# Fitting a nanobody to an acidic site on a PqqD family protein

The site on this PqqD family protein from Nocardioides posed a mixed chemical problem. Carboxylates, which are costly to bury without hydrogen-bond partners, lay beside hydrophobic side chains and a strand with exposed backbone. A binder had to accommodate all of them. Every structure and binding effect described here was predicted by computation, not measured.

Target sequence: MSWETGVIQRQPGVVEAPFDEVLVVLNEDLDYLGLDEVGQRIWEILDEPRTLDAVVGTLLDEYDVERADCERDVTAFLDALAEHKLVARA

Starting nanobody: QVQLQESGGGLEQAGDSLRLSCAASGLTSSPRTMGWFRQAPGKEREFVAYITGYRGNTYYTNSVKGRFTISRDNAKNTVYLQMNSLKPEDTAVYYCARSHPYLVLGSPESYGYWGQGTQVTVSS

Modelled complex:
Amino acid sequence: MSWETGVIQRQPGVVEAPFDEVLVVLNEDLDYLGLDEVGQRIWEILDEPRTLDAVVGTLLDEYDVERADCERDVTAFLDALAEHKLVARA
Amino acid sequence: QVQLQESGGGLEQAGDSLRLSCAASGLTSSPRTMGWFRQAPGKEREFVAYITGYRGNTYYTNSVKGRFTISRDNAKNTVYLQMNSLKPEDTAVYYCARSHPYLVLGSPESYGYWGQGTQVTVSS
Repeated sequence: MSWETGVIQRQPGVVEAPFDEVLVVLNEDLDYLGLDEVGQRIWEILDEPRTLDAVVGTLLDEYDVERADCERDVTAFLDALAEHKLVARA
Repeated sequence: QVQLQESGGGLEQAGDSLRLSCAASGLTSSPRTMGWFRQAPGKEREFVAYITGYRGNTYYTNSVKGRFTISRDNAKNTVYLQMNSLKPEDTAVYYCARSHPYLVLGSPESYGYWGQGTQVTVSS
């Protein structure tokens, strides 16, 4: 899925459940993913709809990573979230 | 491209110890969660342990707590599974796995890269 256009937003009805140092996010069908520390930060950023560039820009300000690596990883992460019906492009 | 290679499997007697290694190559990005899974004949692949990339937090399936220890040497891009007090029930092919970016848990769906496996056999 291309995330370079439009905005990324959480699907409605997603439930959050803490599990140790991991956050589990579940859709209405109980399809789910566990998010590590950075995944949780991205999920927080998506509290409001955001462009891919805004998400990446925030992470570049907060973490010591290269833009190309960050874009690739964020894109892969968003693909996984979308596959589990946790986010969509609007 | 990321490749994972397990080593250290073998034939052991109950009560013995064994250390598995998982060497990673082709890594280009931030630390990821690494996990060990195992599959006994005729059974589904089951979660054994994971270690998170940033803080190194560990989590274990109940049947191995207190006996197995997952650890990581980032300088060598290698993950270890120290298996103490081995039991016949630990007999399985052990797989190393590396998570998709920013994902973690004991579900195989959270892992994007897998090794070929190393056999561990524990005789009574």

Residues are numbered sequentially along each chain, without an antibody numbering scheme. At the start, the nanobody's CDR1 reached target Asp73, CDR2 faced target Phe19, Glu21, Glu37 and Val38, and CDR3 ran along target Gly34 to Asp36. Each trial was made on the current lead, the best design up to that point.

## Trial 1: R32H

R32H in CDR1 gave a large predicted gain and became the current lead. Arg32 had formed a salt bridge with target Asp73, which histidine only grazed. Meanwhile, binder Thr28 settled against target Asp69, and Ser29 hydrogen-bonded to Asp69 and the Glu66 backbone. CDR2 lost a salt bridge to target Glu37 and a hydrogen bond to Glu21. The shorter side chain may have let CDR1 sit closer, outweighing the lost charge pairing.

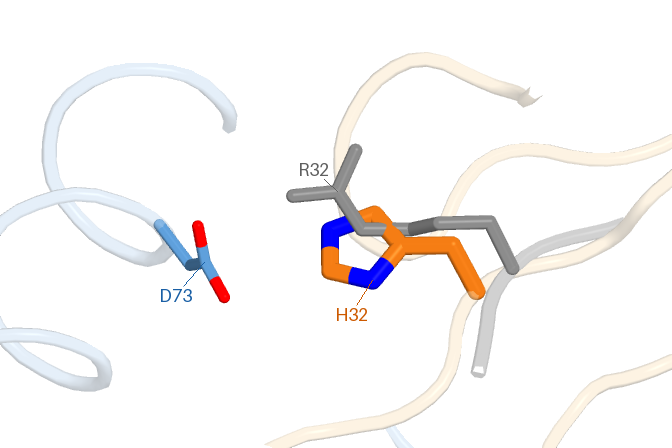
R32H beside target Asp73, with the old side chain gray, the new one orange and target residues blue. Only one of the repeated predictions is pictured each time, with dashes for its possible hydrogen bonds; the description keeps to bonds found in a majority of the models.

## Trial 2: Y59S

Predicted affinity was essentially unchanged by Y59S in CDR2, and the swap was not kept. Tyrosine had rested against target Phe19, while serine found no stable partner. That aromatic contact apparently contributed little.

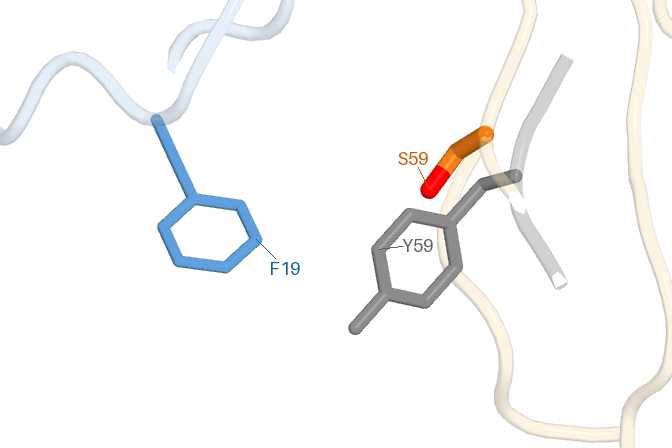
Y59S and target Phe19.

## Trial 3: S110I

The predicted effect of S110I in CDR3 was positive, and it joined the current lead. Serine had made no lasting contact, and isoleucine just brushed target Leu33. Binder Thr52 gained a hydrogen bond to target Glu37 as Tyr54 moved off that residue. Extra nonpolar surface near the leucine may have helped, though so light a touch hardly explained the result.

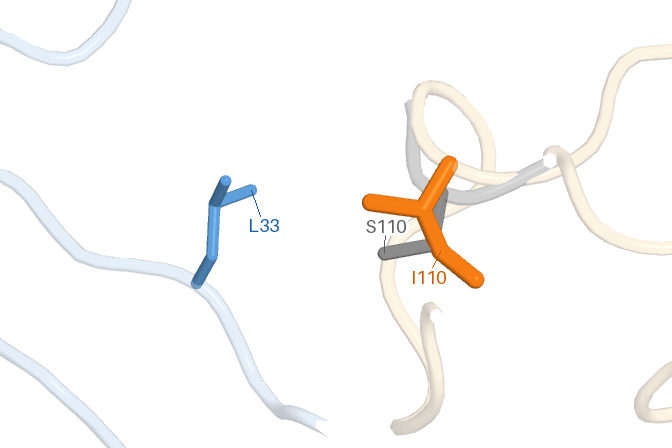
S110I and target Leu33.

## Trial 4: Y50F, Y54L, N57L

Together, the CDR2 swaps Y50F, Y54L and N57L lowered predicted affinity and were discarded. Phe50 lost tyrosine's faint contacts with target Phe19 and Val22. Leu54 kept target Tyr63 but lost Val38, and Leu57 lay against target Glu21 as asparagine had. Hydrogen bonds from binder Thr52 and Arg55 to target Glu37 disappeared, as did that from Ser29 to Glu66. A greasier loop may have suited this acidic edge poorly, but no swap was isolated.

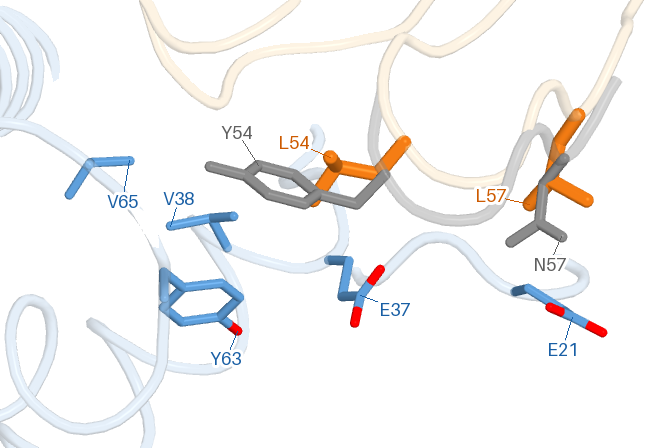
Y54L and N57L with target Glu21, Glu37, Val38, Tyr63 and Val65.

## Trial 5: S29V, S30I, T33Y

A large predicted loss followed S29V, S30I and T33Y in CDR1, so the current lead stood. Ser29 had hydrogen-bonded to target Glu66 and Asp69, and Ser30 to Asp73. Their nonpolar replacements made no stable contact. Tyr33 traded threonine's light touch on target Asp36 for a hydrogen bond to Asp73, while CDR2's contacts shifted. Removing the serine hydroxyls was a plausible cause, although the bulky tyrosine could also have contributed.

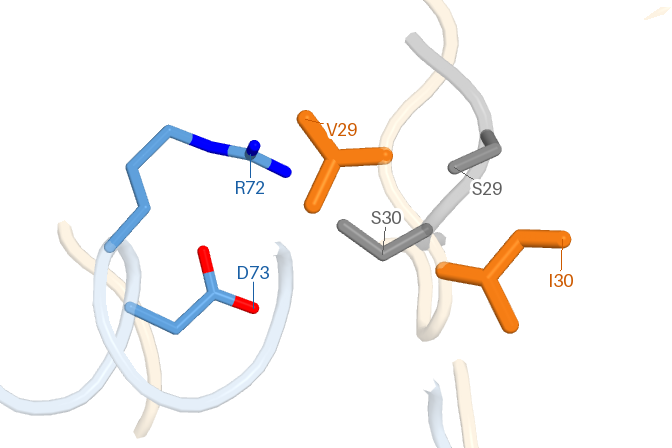
S29V and S30I near target Arg72 and Asp73, with the old binder laid onto the new pose.

## Trial 6: P101Y

P101Y in CDR3 was computed to be strongly unfavorable and was dropped. Tyrosine lay against target Asp73 and Ala76, just as proline had, but binder Ser29 and Ser30 lost hydrogen bonds to target Asp69 and Asp73. The larger ring may have crowded CDR1, or the loop may have needed proline's rigidity.

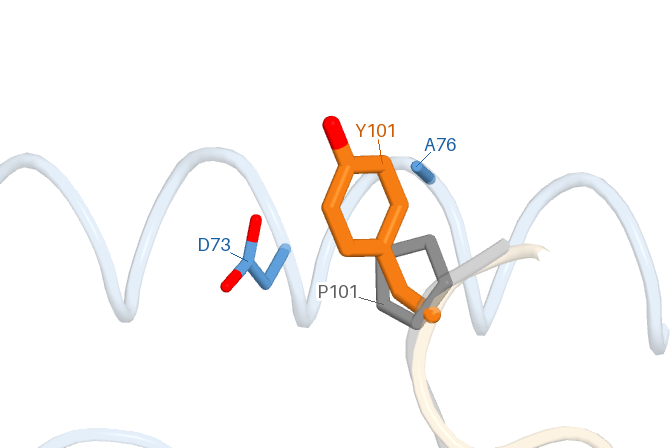
P101Y with target Asp73 and Ala76.

## Trial 7: V104Y

With V104Y in CDR3, predicted affinity was much lower, and valine stayed. Tyrosine preserved the backbone hydrogen bond to target Gly34 and the packing around Val22, Leu35 and Asp36. However, binder Tyr59 and Leu105 left target Phe19, and Ser29 lost its bond to target Glu66. Compact, strand-favoring valine probably fitted a space that a ring could occupy only by displacing its neighbors.

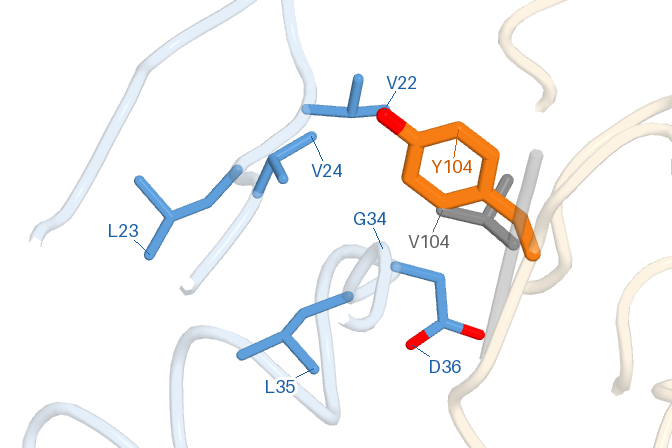
V104Y with target Val22, Gly34, Leu35 and Asp36.

## Trial 8: T33S, S99A, Y102G

Combining T33S in CDR1 with S99A and Y102G in CDR3 produced a predicted gain, and all three entered the current lead. Ser33 hydrogen-bonded to target Asp36, which threonine had only skimmed. Position 99 had no stable contact before or after. Gly102 gave up tyrosine's packing against target Val38, Gly39, Ile42, Asp73, Val74 and Phe77, but kept the backbone hydrogen bond to Asp36. Binder Tyr50 and Thr52 closed onto target Val22 and Asp36, respectively. Less bulk may have allowed a snugger fit, though the credit belonged to the set.

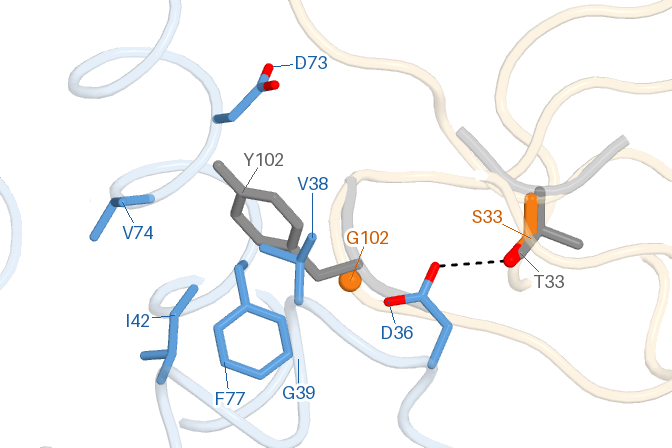
Y102G and T33S with target Asp36, Val38, Ile42, Asp73 and Phe77.

## Trial 9: S30T, G53S, L105G

The net predicted effect of S30T, G53S and L105G, one in each CDR, was neutral, and none was kept. Thr30 retained the hydrogen bond to target Asp73 and added packing that reached Val65 and Asp69. Ser53 hydrogen-bonded to target Asp36 and Glu37, where glycine had scarcely touched Glu37. Gly105 abandoned leucine's contacts with target Phe19, Val22, Tyr32 and Gly34. Either these changes offset one another or each mattered little.

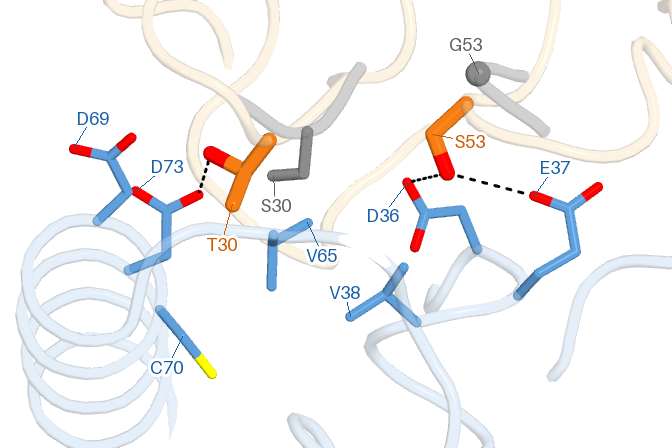
S30T and G53S with target Asp36, Glu37, Val65, Asp69 and Asp73.

## Trial 10: S30T

Alone, S30T left predicted affinity about level and was not adopted. Threonine held serine's hydrogen bond to target Asp73 and reached Val65, while binder Val104 lost packing against target Gly34. Either small hydroxyl side chain seemed adequate.

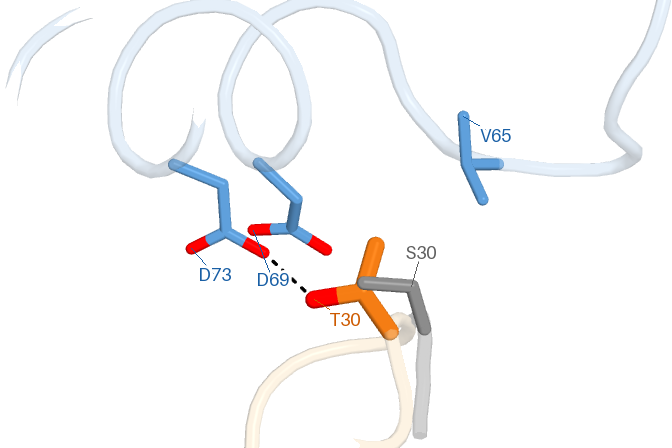
S30T with target Val65, Asp69 and Asp73.

## Trial 11: S30T, G53S, G56N

S30T with the CDR2 swaps G53S and G56N brought no clear predicted gain or loss, leaving the current lead in place. Thr30 and Ser53 repeated their contacts from trial 9, and Asn56, like glycine, only grazed target Glu37. Binder Asn57 gained a hydrogen bond to Glu37, but Thr52, Val104 and Leu105 each shed some packing, which may have cancelled any benefit.

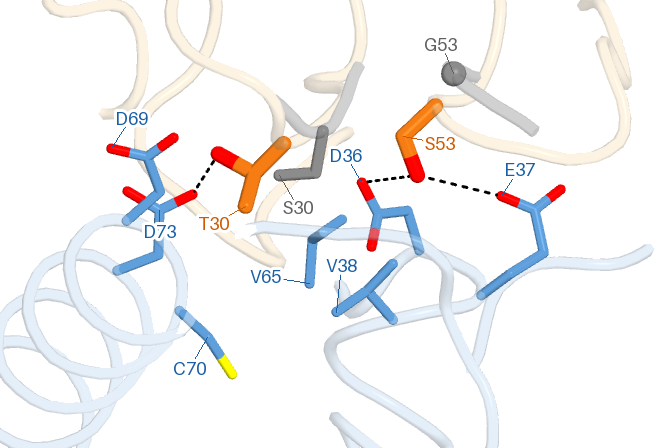
S30T and G53S beside target Asp36, Glu37, Val65, Asp69 and Asp73.

## Trial 12: G56N

G56N by itself was computed to be neutral and was set aside. Position 56 remained at the fringe of target Glu37. The hydrogen bond from binder Asn57 to that glutamate appeared again, evidently adding little.

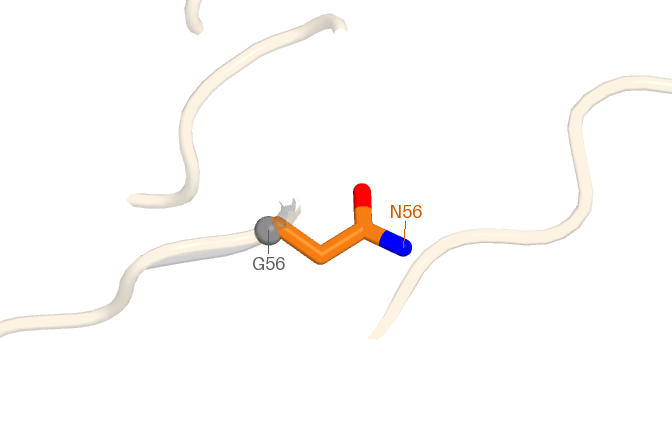
G56N, with no target residue close enough to be drawn.

## Trial 13: G53S

Predicted affinity hardly moved with G53S alone, so glycine remained. Serine again added hydrogen bonds to target Asp36 and Glu37, while binder Thr52 and Val104 lost packing against target Glu37 and Gly34. The new bonds may merely have replaced those the carboxylates made with water.

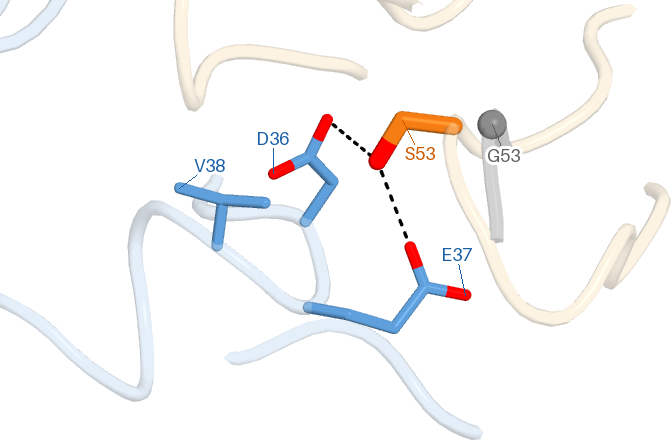
G53S with target Asp36, Glu37 and Val38.

## Trial 14: L103Y

For L103Y in CDR3, the predicted effect was strongly negative, and the swap was rejected. Leucine had packed against target Leu33 and Phe77. Tyrosine also reached Leu35, Ala80 and Leu81 and hydrogen-bonded to the target backbone, but binder Val104 lost packing against target Gly34 and Leu35. The longer side chain may have levered its neighbor away from the strand.

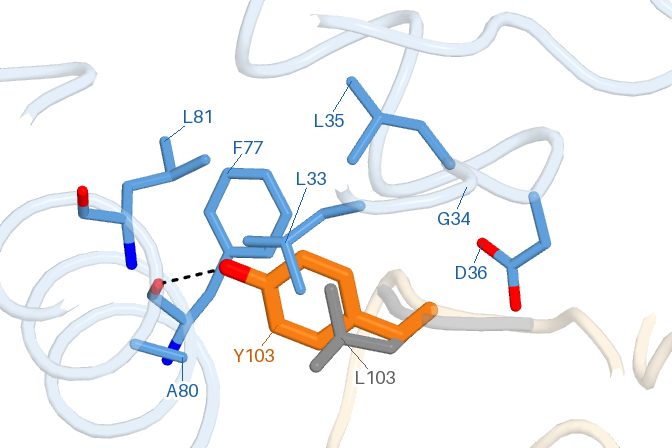
L103Y with target Leu33, Leu35, Phe77, Ala80 and Leu81.

## Trial 15: T28V, Y54R, G102F

T28V, Y54R and G102F, spread across the CDRs, gave a predicted loss and were not retained. Val28 lost threonine's contact with target Asp69. Arg54 kept target Tyr63 and exchanged Val38 for Glu37, without forming a salt bridge. Phe102 kept the backbone bond to target Asp36 and refilled the space Tyr102 had occupied. Binder Ser29 lost hydrogen bonds to target Glu66 and Asp69, and His32 lost one it had by then formed with Asp73. A loosened CDR1 could explain the result, but no single swap could be blamed.

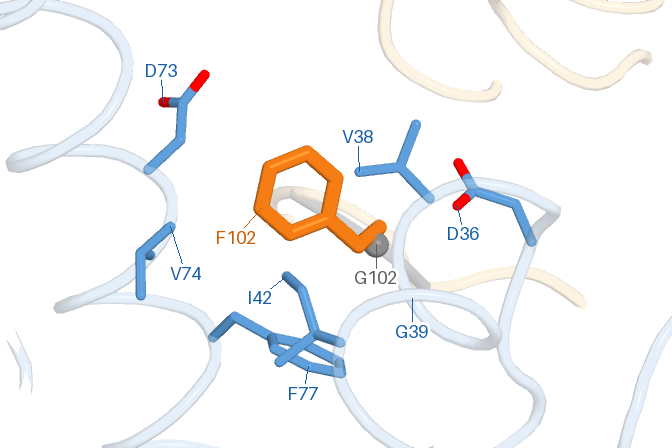
G102F with target Asp36, Val38, Ile42, Asp73 and Phe77.

## Trial 16: H100Q

H100Q in CDR3 had no appreciable predicted effect, and the current lead stood. Neither side chain made a lasting contact with the target.

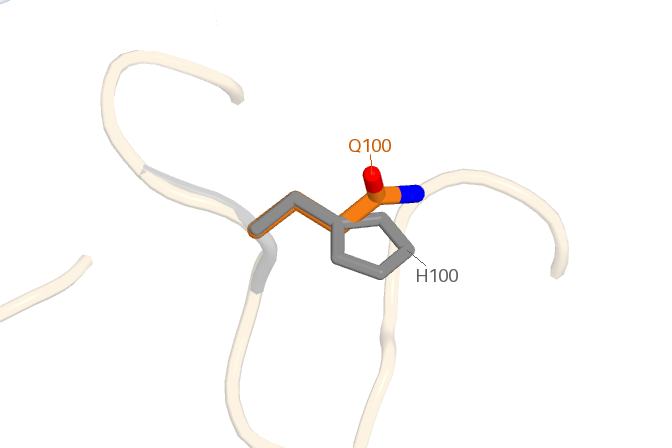
H100Q, with no target residue near enough to be shown.

## What the predictions favor

The best design was the one from trial 8, carrying R32H, T33S, S99A, Y102G and S110I. Its predicted affinity was much higher than the starting nanobody's, and its interface was modelled with confidence.

Final nanobody: QVQLQESGGGLEQAGDSLRLSCAASGLTSSPHSMGWFRQAPGKEREFVAYITGYRGNTYYTNSVKGRFTISRDNAKNTVYLQMNSLKPEDTAVYYCARAHPGLVLGSPEIYGYWGQGTQVTVSS

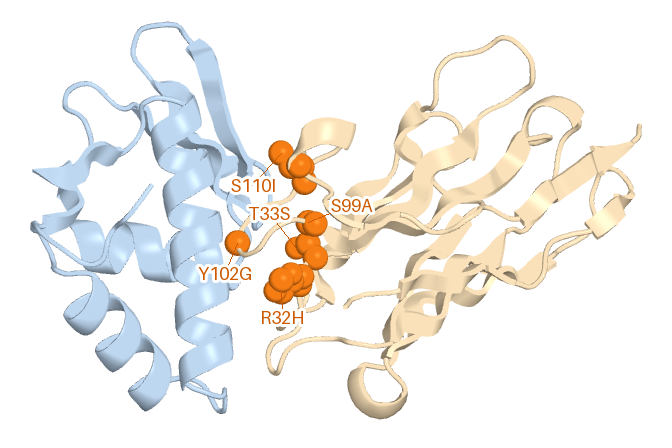
The final complex, with the target pale blue, the binder pale orange and side chains that differ from the start as orange spheres.

Against the target's acidic residues, the predictions favor compact hydrogen-bonding side chains. These are Ser29 for target Glu66 and Asp69, serine or threonine at 30 and His32 for Asp73, Ser33 for Asp36, and Thr52 for Glu37. Histidine is preferred to arginine at 32 despite the forfeited salt bridge.

In CDR3, they favor backbone hydrogen bonds from binder positions 102 and 104 to target Asp36 and Gly34, with modest nonpolar side chains alongside: Pro101 against target Ala76, Leu103 against Leu33 and Phe77, and Val104 against Val22 and Leu35. Isoleucine is preferred to serine at 110. Glycine works at 102, though it was only tested alongside other swaps. Binder positions 53, 56, 59 and 100 tolerated the alternatives tried, and 105 may also be permissive.

The predictions argue against tyrosine at 101, 103 or 104 and, less directly, against replacing the polar residues of CDR1 and CDR2 with hydrophobic ones. Added contacts are not expected to help this binder if they disturb CDR1's hydrogen bonds or CDR3's fit along the target strand.